# Designing a minibinder for ribosomal RNA large subunit methyltransferase H

Our target is ribosomal RNA large subunit methyltransferase H from Cyanobacteriota.

Target sequence: MLNISHYKIIAIGKIKKKWIQEGIEMYLKRLPGLEVKEIKDSTQLKEEHTIKEIISKNEFLVTLNENGQSFTSKQLATKLLNSHNQNITFVIGGASGLSSSLNNLASWQLSLSPLTFPHEIARLLLIEQLYRAKAITQGGPYHKE

Starting minibinder: MTDLELFFELLTDKYIPIFQSEDENGVQTAIFRRRDTGKLYRLTIDDEKDEPRVREITEEELQ

A model of the two together, with the target as the first chain:
Amino acid sequence: MLNISHYKIIAIGKIKKKWIQEGIEMYLKRLPGLEVKEIKDSTQLKEEHTIKEIISKNEFLVTLNENGQSFTSKQLATKLLNSHNQNITFVIGGASGLSSSLNNLASWQLSLSPLTFPHEIARLLLIEQLYRAKAITQGGPYHKE
Amino acid sequence: MTDLELFFELLTDKYIPIFQSEDENGVQTAIFRRRDTGKLYRLTIDDEKDEPRVREITEEELQ
């Protein structure tokens, strides 16, 4: 079983689009215990500093990067299941992206899609992918065919 | 299946992304092919609209 309550999302920037906010809220209800921390966008350096103050040295850090590792939905679920004993913190950059310094600290860099999406959509996608991974590991019907 | 649910399905490994563009008004369009059926789908995300739209399209429409 995935340990969703040990997951945290650190996301830079605000969600301005109502349909994105509503989608995020819908999936968050299905992911009890998942913490989402929104950070004000600013310079990459300030953002990095703020993120480093939030994360602990014992966290399994995952940055979202379009050049990162891609997984099928089942592969991502397996990767998360193999890390179920870890506190996992996902980091989503804002409009300027994440610094290379922060990406280099990550335990892995995750790519959600070969397509490029704005940060608001990336946040929605991550949350949905976590729900999809939960459903896969529990044998639920959400991920079909 | 809602357009939002279809949007998420398009982004799984069940579909192959073929094309993505953004026009001068910020409208994003992406084309996907479903692996098992070969059918094509157009995703449209408009900053002025509330939610993504997904439509099945034909090869002719891709032209």

Every structure and binding effect here is computed rather than measured, so any of them could be mistaken.

1. After F7→Y and A30→P, the binder is predicted to hold the target far more loosely than the starting design, our incumbent. Its F7 rests against target F117, I121 and L125, but the mutant cannot be placed reliably. A hydroxyl may suit that greasy patch poorly, or proline may disrupt the binder's second strand.

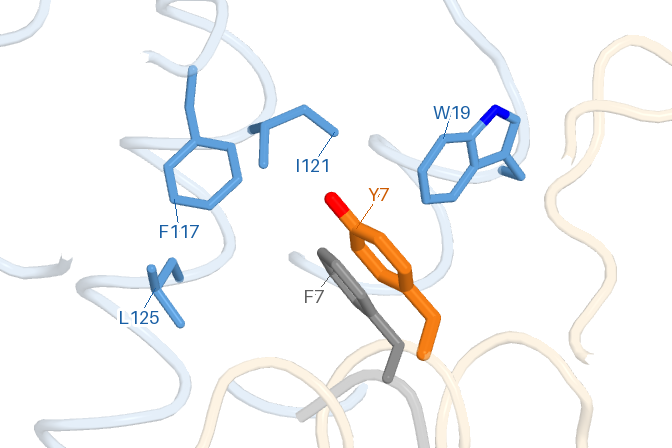
F7→Y, with the old side chain gray, the new one orange, and target W19, F117, I121 and L125 blue. Here and below, any dashes link polar atoms that lie close in one sampled model; the discussion ignores those that don't recur across predictions.

2. Introducing F8→L, Q28→F and F32→Y sharply decreases predicted affinity. In the binder's first helix, the smaller L8 keeps target Y27, L124 and E128 but loses L125, and binder E9 loses its salt bridge to target R132. The new F28 reaches target F117 and Y32 stays on target L115. We cannot single out one culprit.

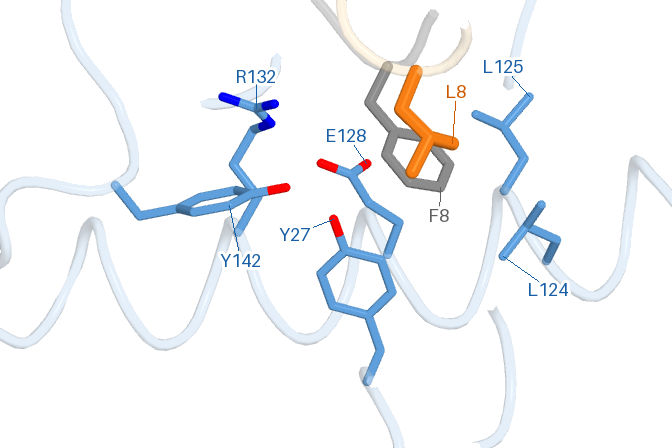
F8→L beside target Y27, L124, L125 and E128.

3. Our summary for D13→E and K49→R: a neutral change in predicted binding. Both loop substitutions conserve charge and contacts. Either acid lies against target T72, and either base only grazes target W19.

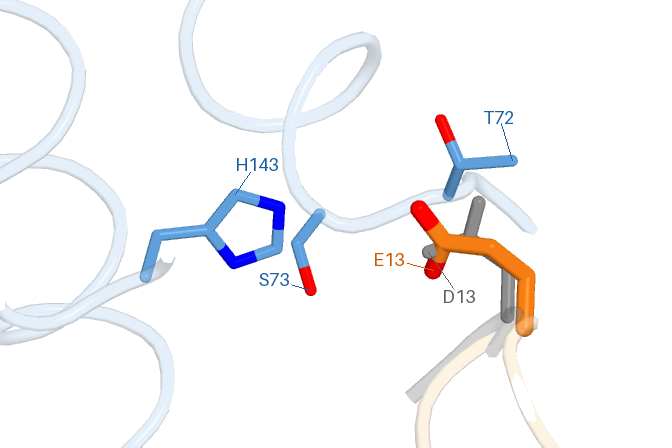
D13→E with target T72, S73 and H143.

4. When Q28→F alone enters the incumbent, modelled binding is weakened. The glutamine only skims the target, whereas the ring settles on target F117 and P118. However, binder E9, D13 and K14 lose interactions with target R132, T72 and K144, respectively, which may outweigh the local gain.

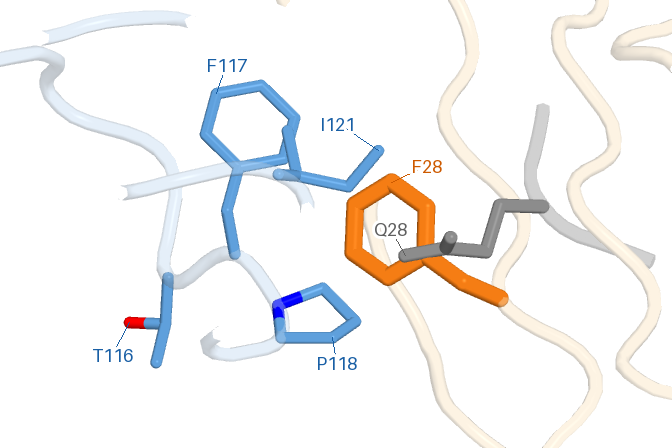
Q28→F near target T116, F117, P118 and I121.

5. The pair F8→T and D47→R is strongly unfavorable for predicted binding. Threonine retains only target E128, giving up the ring's contacts with Y27, L124 and L125. Arginine trades a salt bridge to target K17 for a hydrogen bond from its own backbone. Either loss could matter.

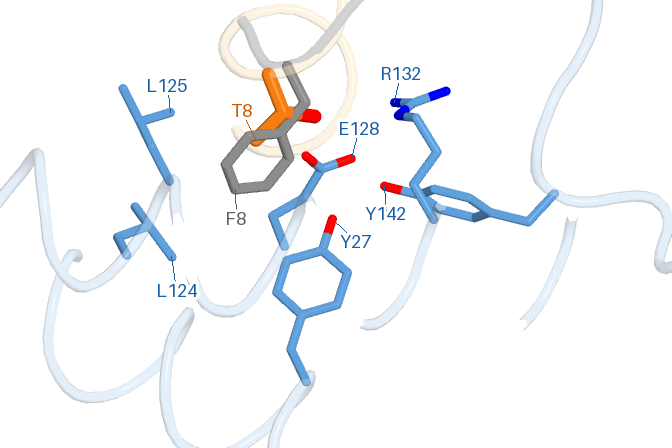
F8→T beside target Y27, L124, L125 and E128.

6. After D47→N, the binder is expected to hold on about as tightly as the incumbent. The salt bridge to target K17 disappears, so it seems dispensable. That casts suspicion on F8→T in the previous mutant, although arginine could carry its own penalty.

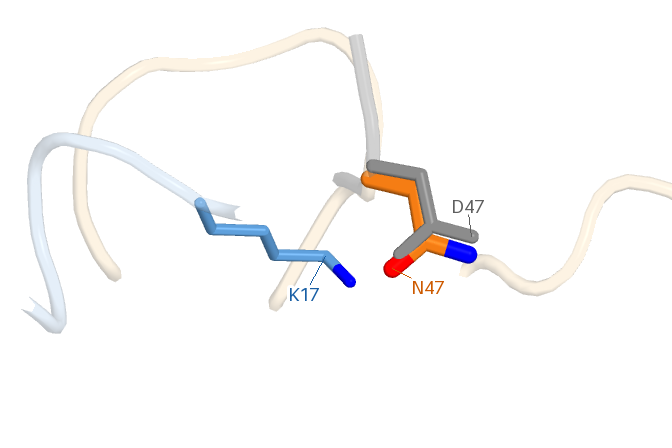
D47→N with target K17.

7. Introducing D3→N and D13→E increases predicted affinity, and this mutant becomes the incumbent. Binder position 3 has no lasting target contact in either form, position 13 stays against target T72, and binder E51 slips away from target W19. These contacts do not explain the gain, and D13→E was earlier part of a neutral pair.

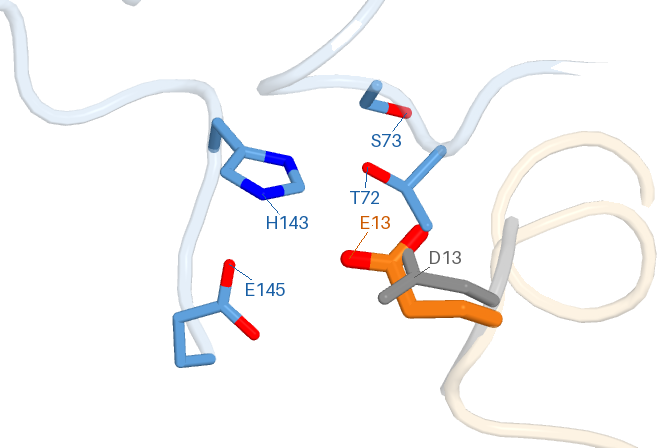
D13→E near target T72, S73, H143 and E145.

8. Our summary for P17→D and F32→I: a large predicted setback. Both original strand residues lean on target L115, and neither replacement keeps a steady contact. The binder shifts, and its F7 leaves target F117. Nonpolar cover around target L115 plausibly helps hold the binder in position.

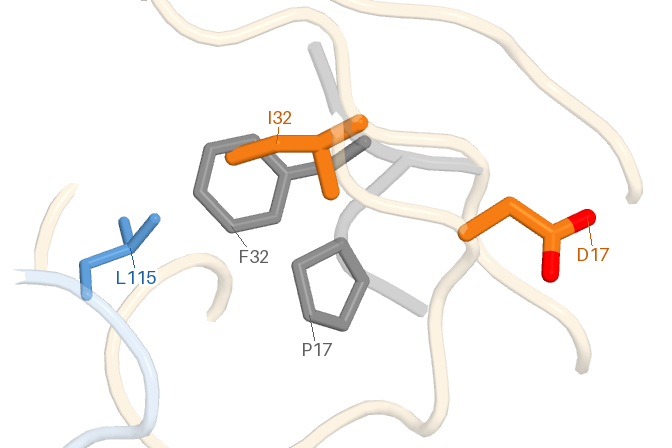
P17→D and F32→I near target L115, with the old binder laid onto the new pose.

9. When L4→F, E13→L and K49→A enter the incumbent, computed binding is greatly weakened. F4 spreads beyond target W19 to G23, M26, Y27 and L124, yet binder F7 loses target F117 and I121, and binder E9 loses its salt bridge. L13 hardly reaches target T72, while position 49 remains marginal. The larger ring may displace the helix, or losing the glutamate may be costly.

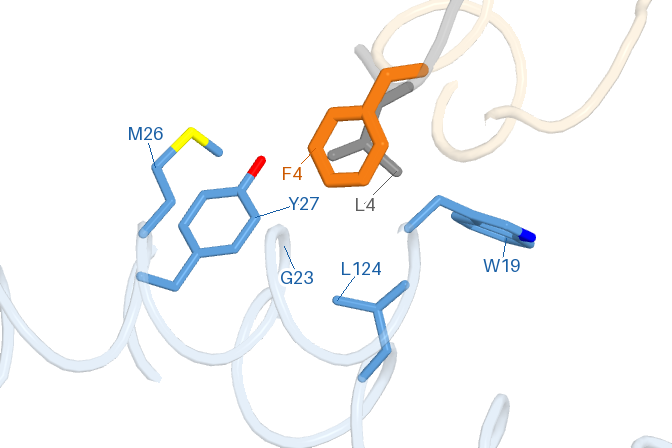
L4→F among target W19, G23, M26, Y27 and L124.

10. P52→V is favorable for predicted binding, and we carry it forward. Both side chains sit against target W19, so look at the neighbors. Binder D50 now contacts target K18 and hydrogen-bonds to the backbone of K18 and W19, although binder P17 loses target P114. Removing proline's constraint probably lets the fourth strand fit better.

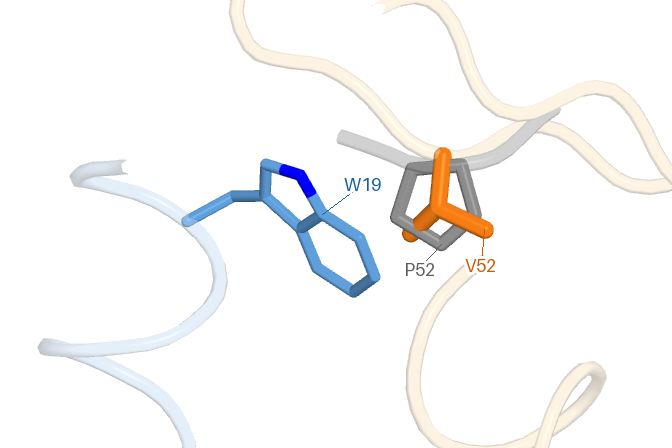
P52→V beside target W19.

11. After L6→K, L11→N and Q28→F, the binder is predicted to hold on far more loosely than the incumbent. Binder L6 has no regular target partner, while L11 sits against target F117 and L125. Losing the helix leucines might harm folding or packing, but without a dependable model of the complex we cannot tell.

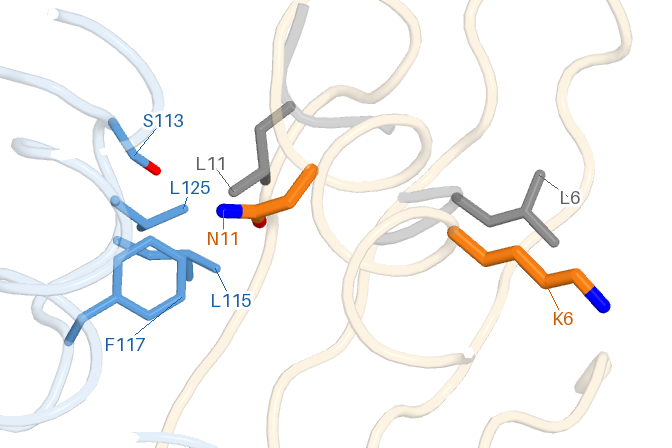
L11→N and L6→K, with target S113, L115, F117 and L125.

12. Introducing E13→L and F32→M greatly decreases expected affinity, and no convincing bound arrangement emerges. In this incumbent, E13 touches target T72 and hydrogen-bonds to the backbone of target S73, a bond leucine's side chain cannot make. Methionine also removes a ring from target L115. Both could contribute.

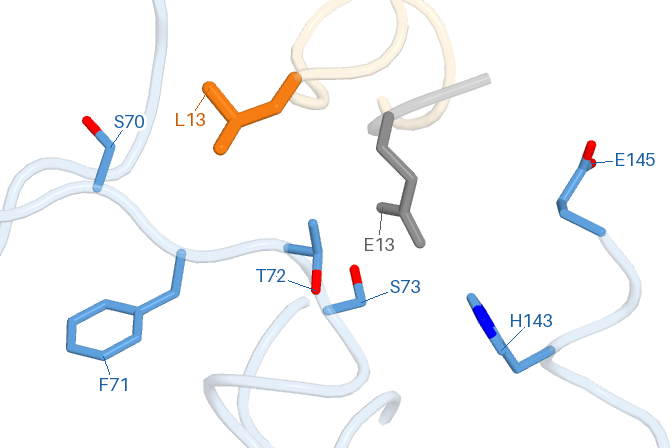
E13→L near target T72, S73, H143 and E145.

13. Our summary for Q28→F on the present incumbent: a neutral change in the prediction, so we leave it behind. The ring again meets target F117 and P118, while binder D50 moves its packing from target W19 to K17. The losses seen in mutant 4 do not recur, which suggests that the surrounding sequence matters.

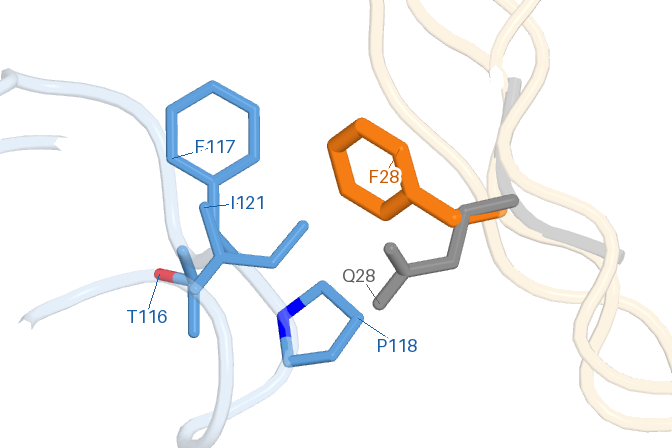
Q28→F with target T116, F117, P118 and I121.

14. When E13→N and E51→Y enter the incumbent, predicted binding is weakened. Asparagine keeps target T72 and removes a like-charge pairing with target E145, but loses the hydrogen bond to target S73. Position 51 merely brushes target W19 either way. The lost bond is a plausible cause, though it is not isolated.

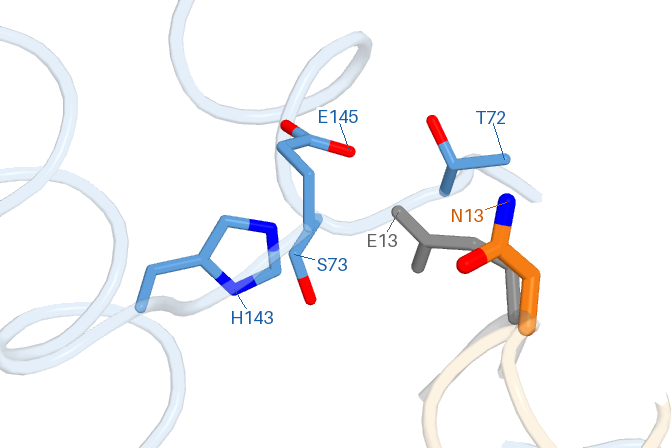
E13→N near target T72, S73, H143 and E145.

15. L62→A is neutral for modelled binding. This loop position near the binder's end has no persistent target contact with either side chain, and the incumbent stays.

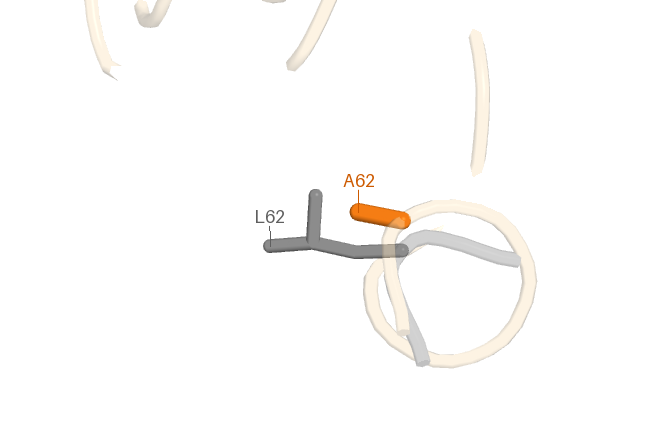
L62→A, with no target residue close enough to draw.

16. After E48→K, the binder is predicted to hold on about as tightly as the incumbent. Neither residue engages the target from this loop, which probably explains why even a charge reversal is tolerated.

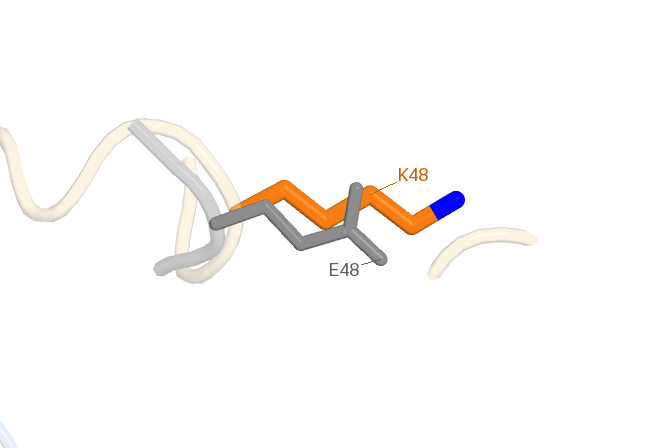
E48→K, with no target residue near enough to show.

17. Introducing I45→Y and V52→S steeply decreases computed affinity and leaves the binder's placement uncertain. Both original residues contact target W19, and I45 also meets target I121. Tyrosine may crowd this patch, while small, polar serine may cover the tryptophan poorly.

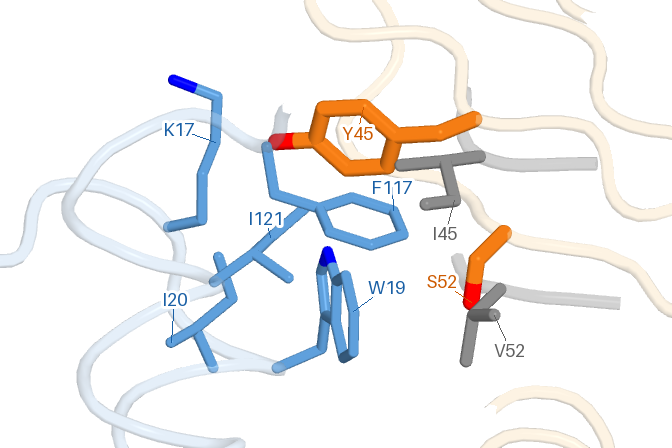
I45→Y and V52→S near target K17, W19, I20, F117 and I121.

18. Our summary for L11→N, E22→H and Q28→F: a predicted improvement, and we keep all three. N11 exchanges nonpolar packing for a hydrogen bond to the backbone of target L112. At a previously idle position, H22 bonds to the backbone of target T116 and touches P118. F28 covers target L115, F117 and P118, while binder L43 joins in on F117 and binder Q20 gains a bond to T116. Mutant 11 also carried L11→N and Q28→F, so the difference lies in adding H22, keeping L6, or both.

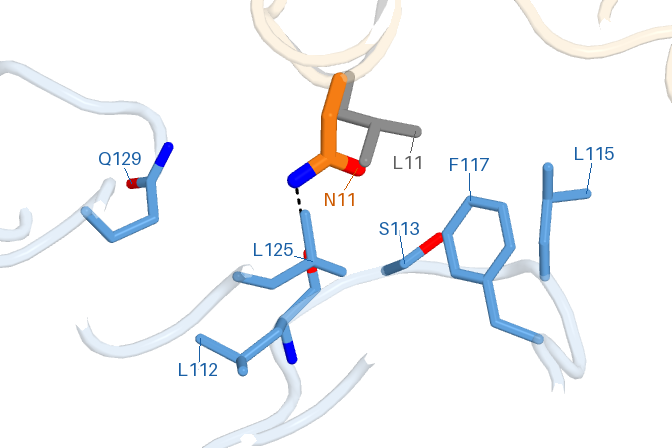
L11→N among target L112, S113, L115, F117, L125 and Q129.

Mutant 18 is our best design overall, carrying D3→N, L11→N, D13→E, E22→H, Q28→F and P52→V. It is predicted to bind far better than the starting design, and its interface is modelled with confidence.

Final sequence: MTNLELFFELNTEKYIPIFQSHDENGVFTAIFRRRDTGKLYRLTIDDEKDEVRVREITEEELQ

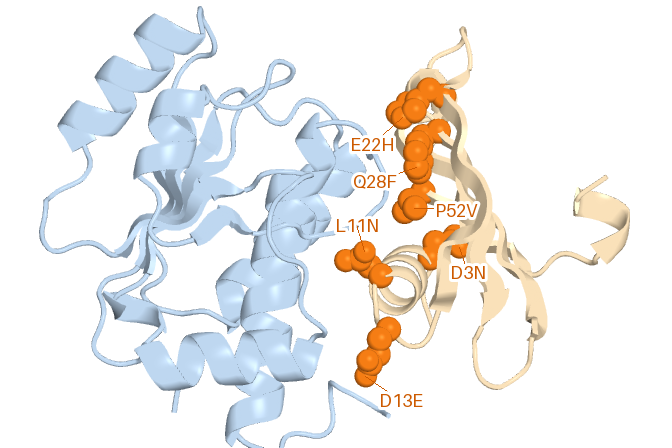
The whole final complex, with the target pale blue, the binder pale orange, and side chains that differ from the start as orange spheres.

So what does this target want? The predictions favor a nonpolar center: binder F7 against target F117, I121 and L125, and binder F8 against target Y27, L124 and L125. They also favor binder P17 and F32 covering target L115, and branched nonpolar side chains at binder positions 45 and 52 against target W19. Valine at 52 is the only gain traced to a single substitution.

Around that center, they favor polar side chains that reach the target's backbone, as binder N11, Q20, H22 and D50 do, along with glutamate at binder position 13 beside target T72. Binder N11 and F28 depend on context, improving the prediction only in the combination that includes H22. Binder positions 48 and 62 tolerate the changes tried, and the salt bridge from D47 appears optional.

The predictions argue against shrinking binder F8, making the partners of target W19 and L115 more polar, or putting leucine at binder position 13, though these warnings all come from combined substitutions. They also discourage added bulk that gains local contact at the expense of established interactions elsewhere.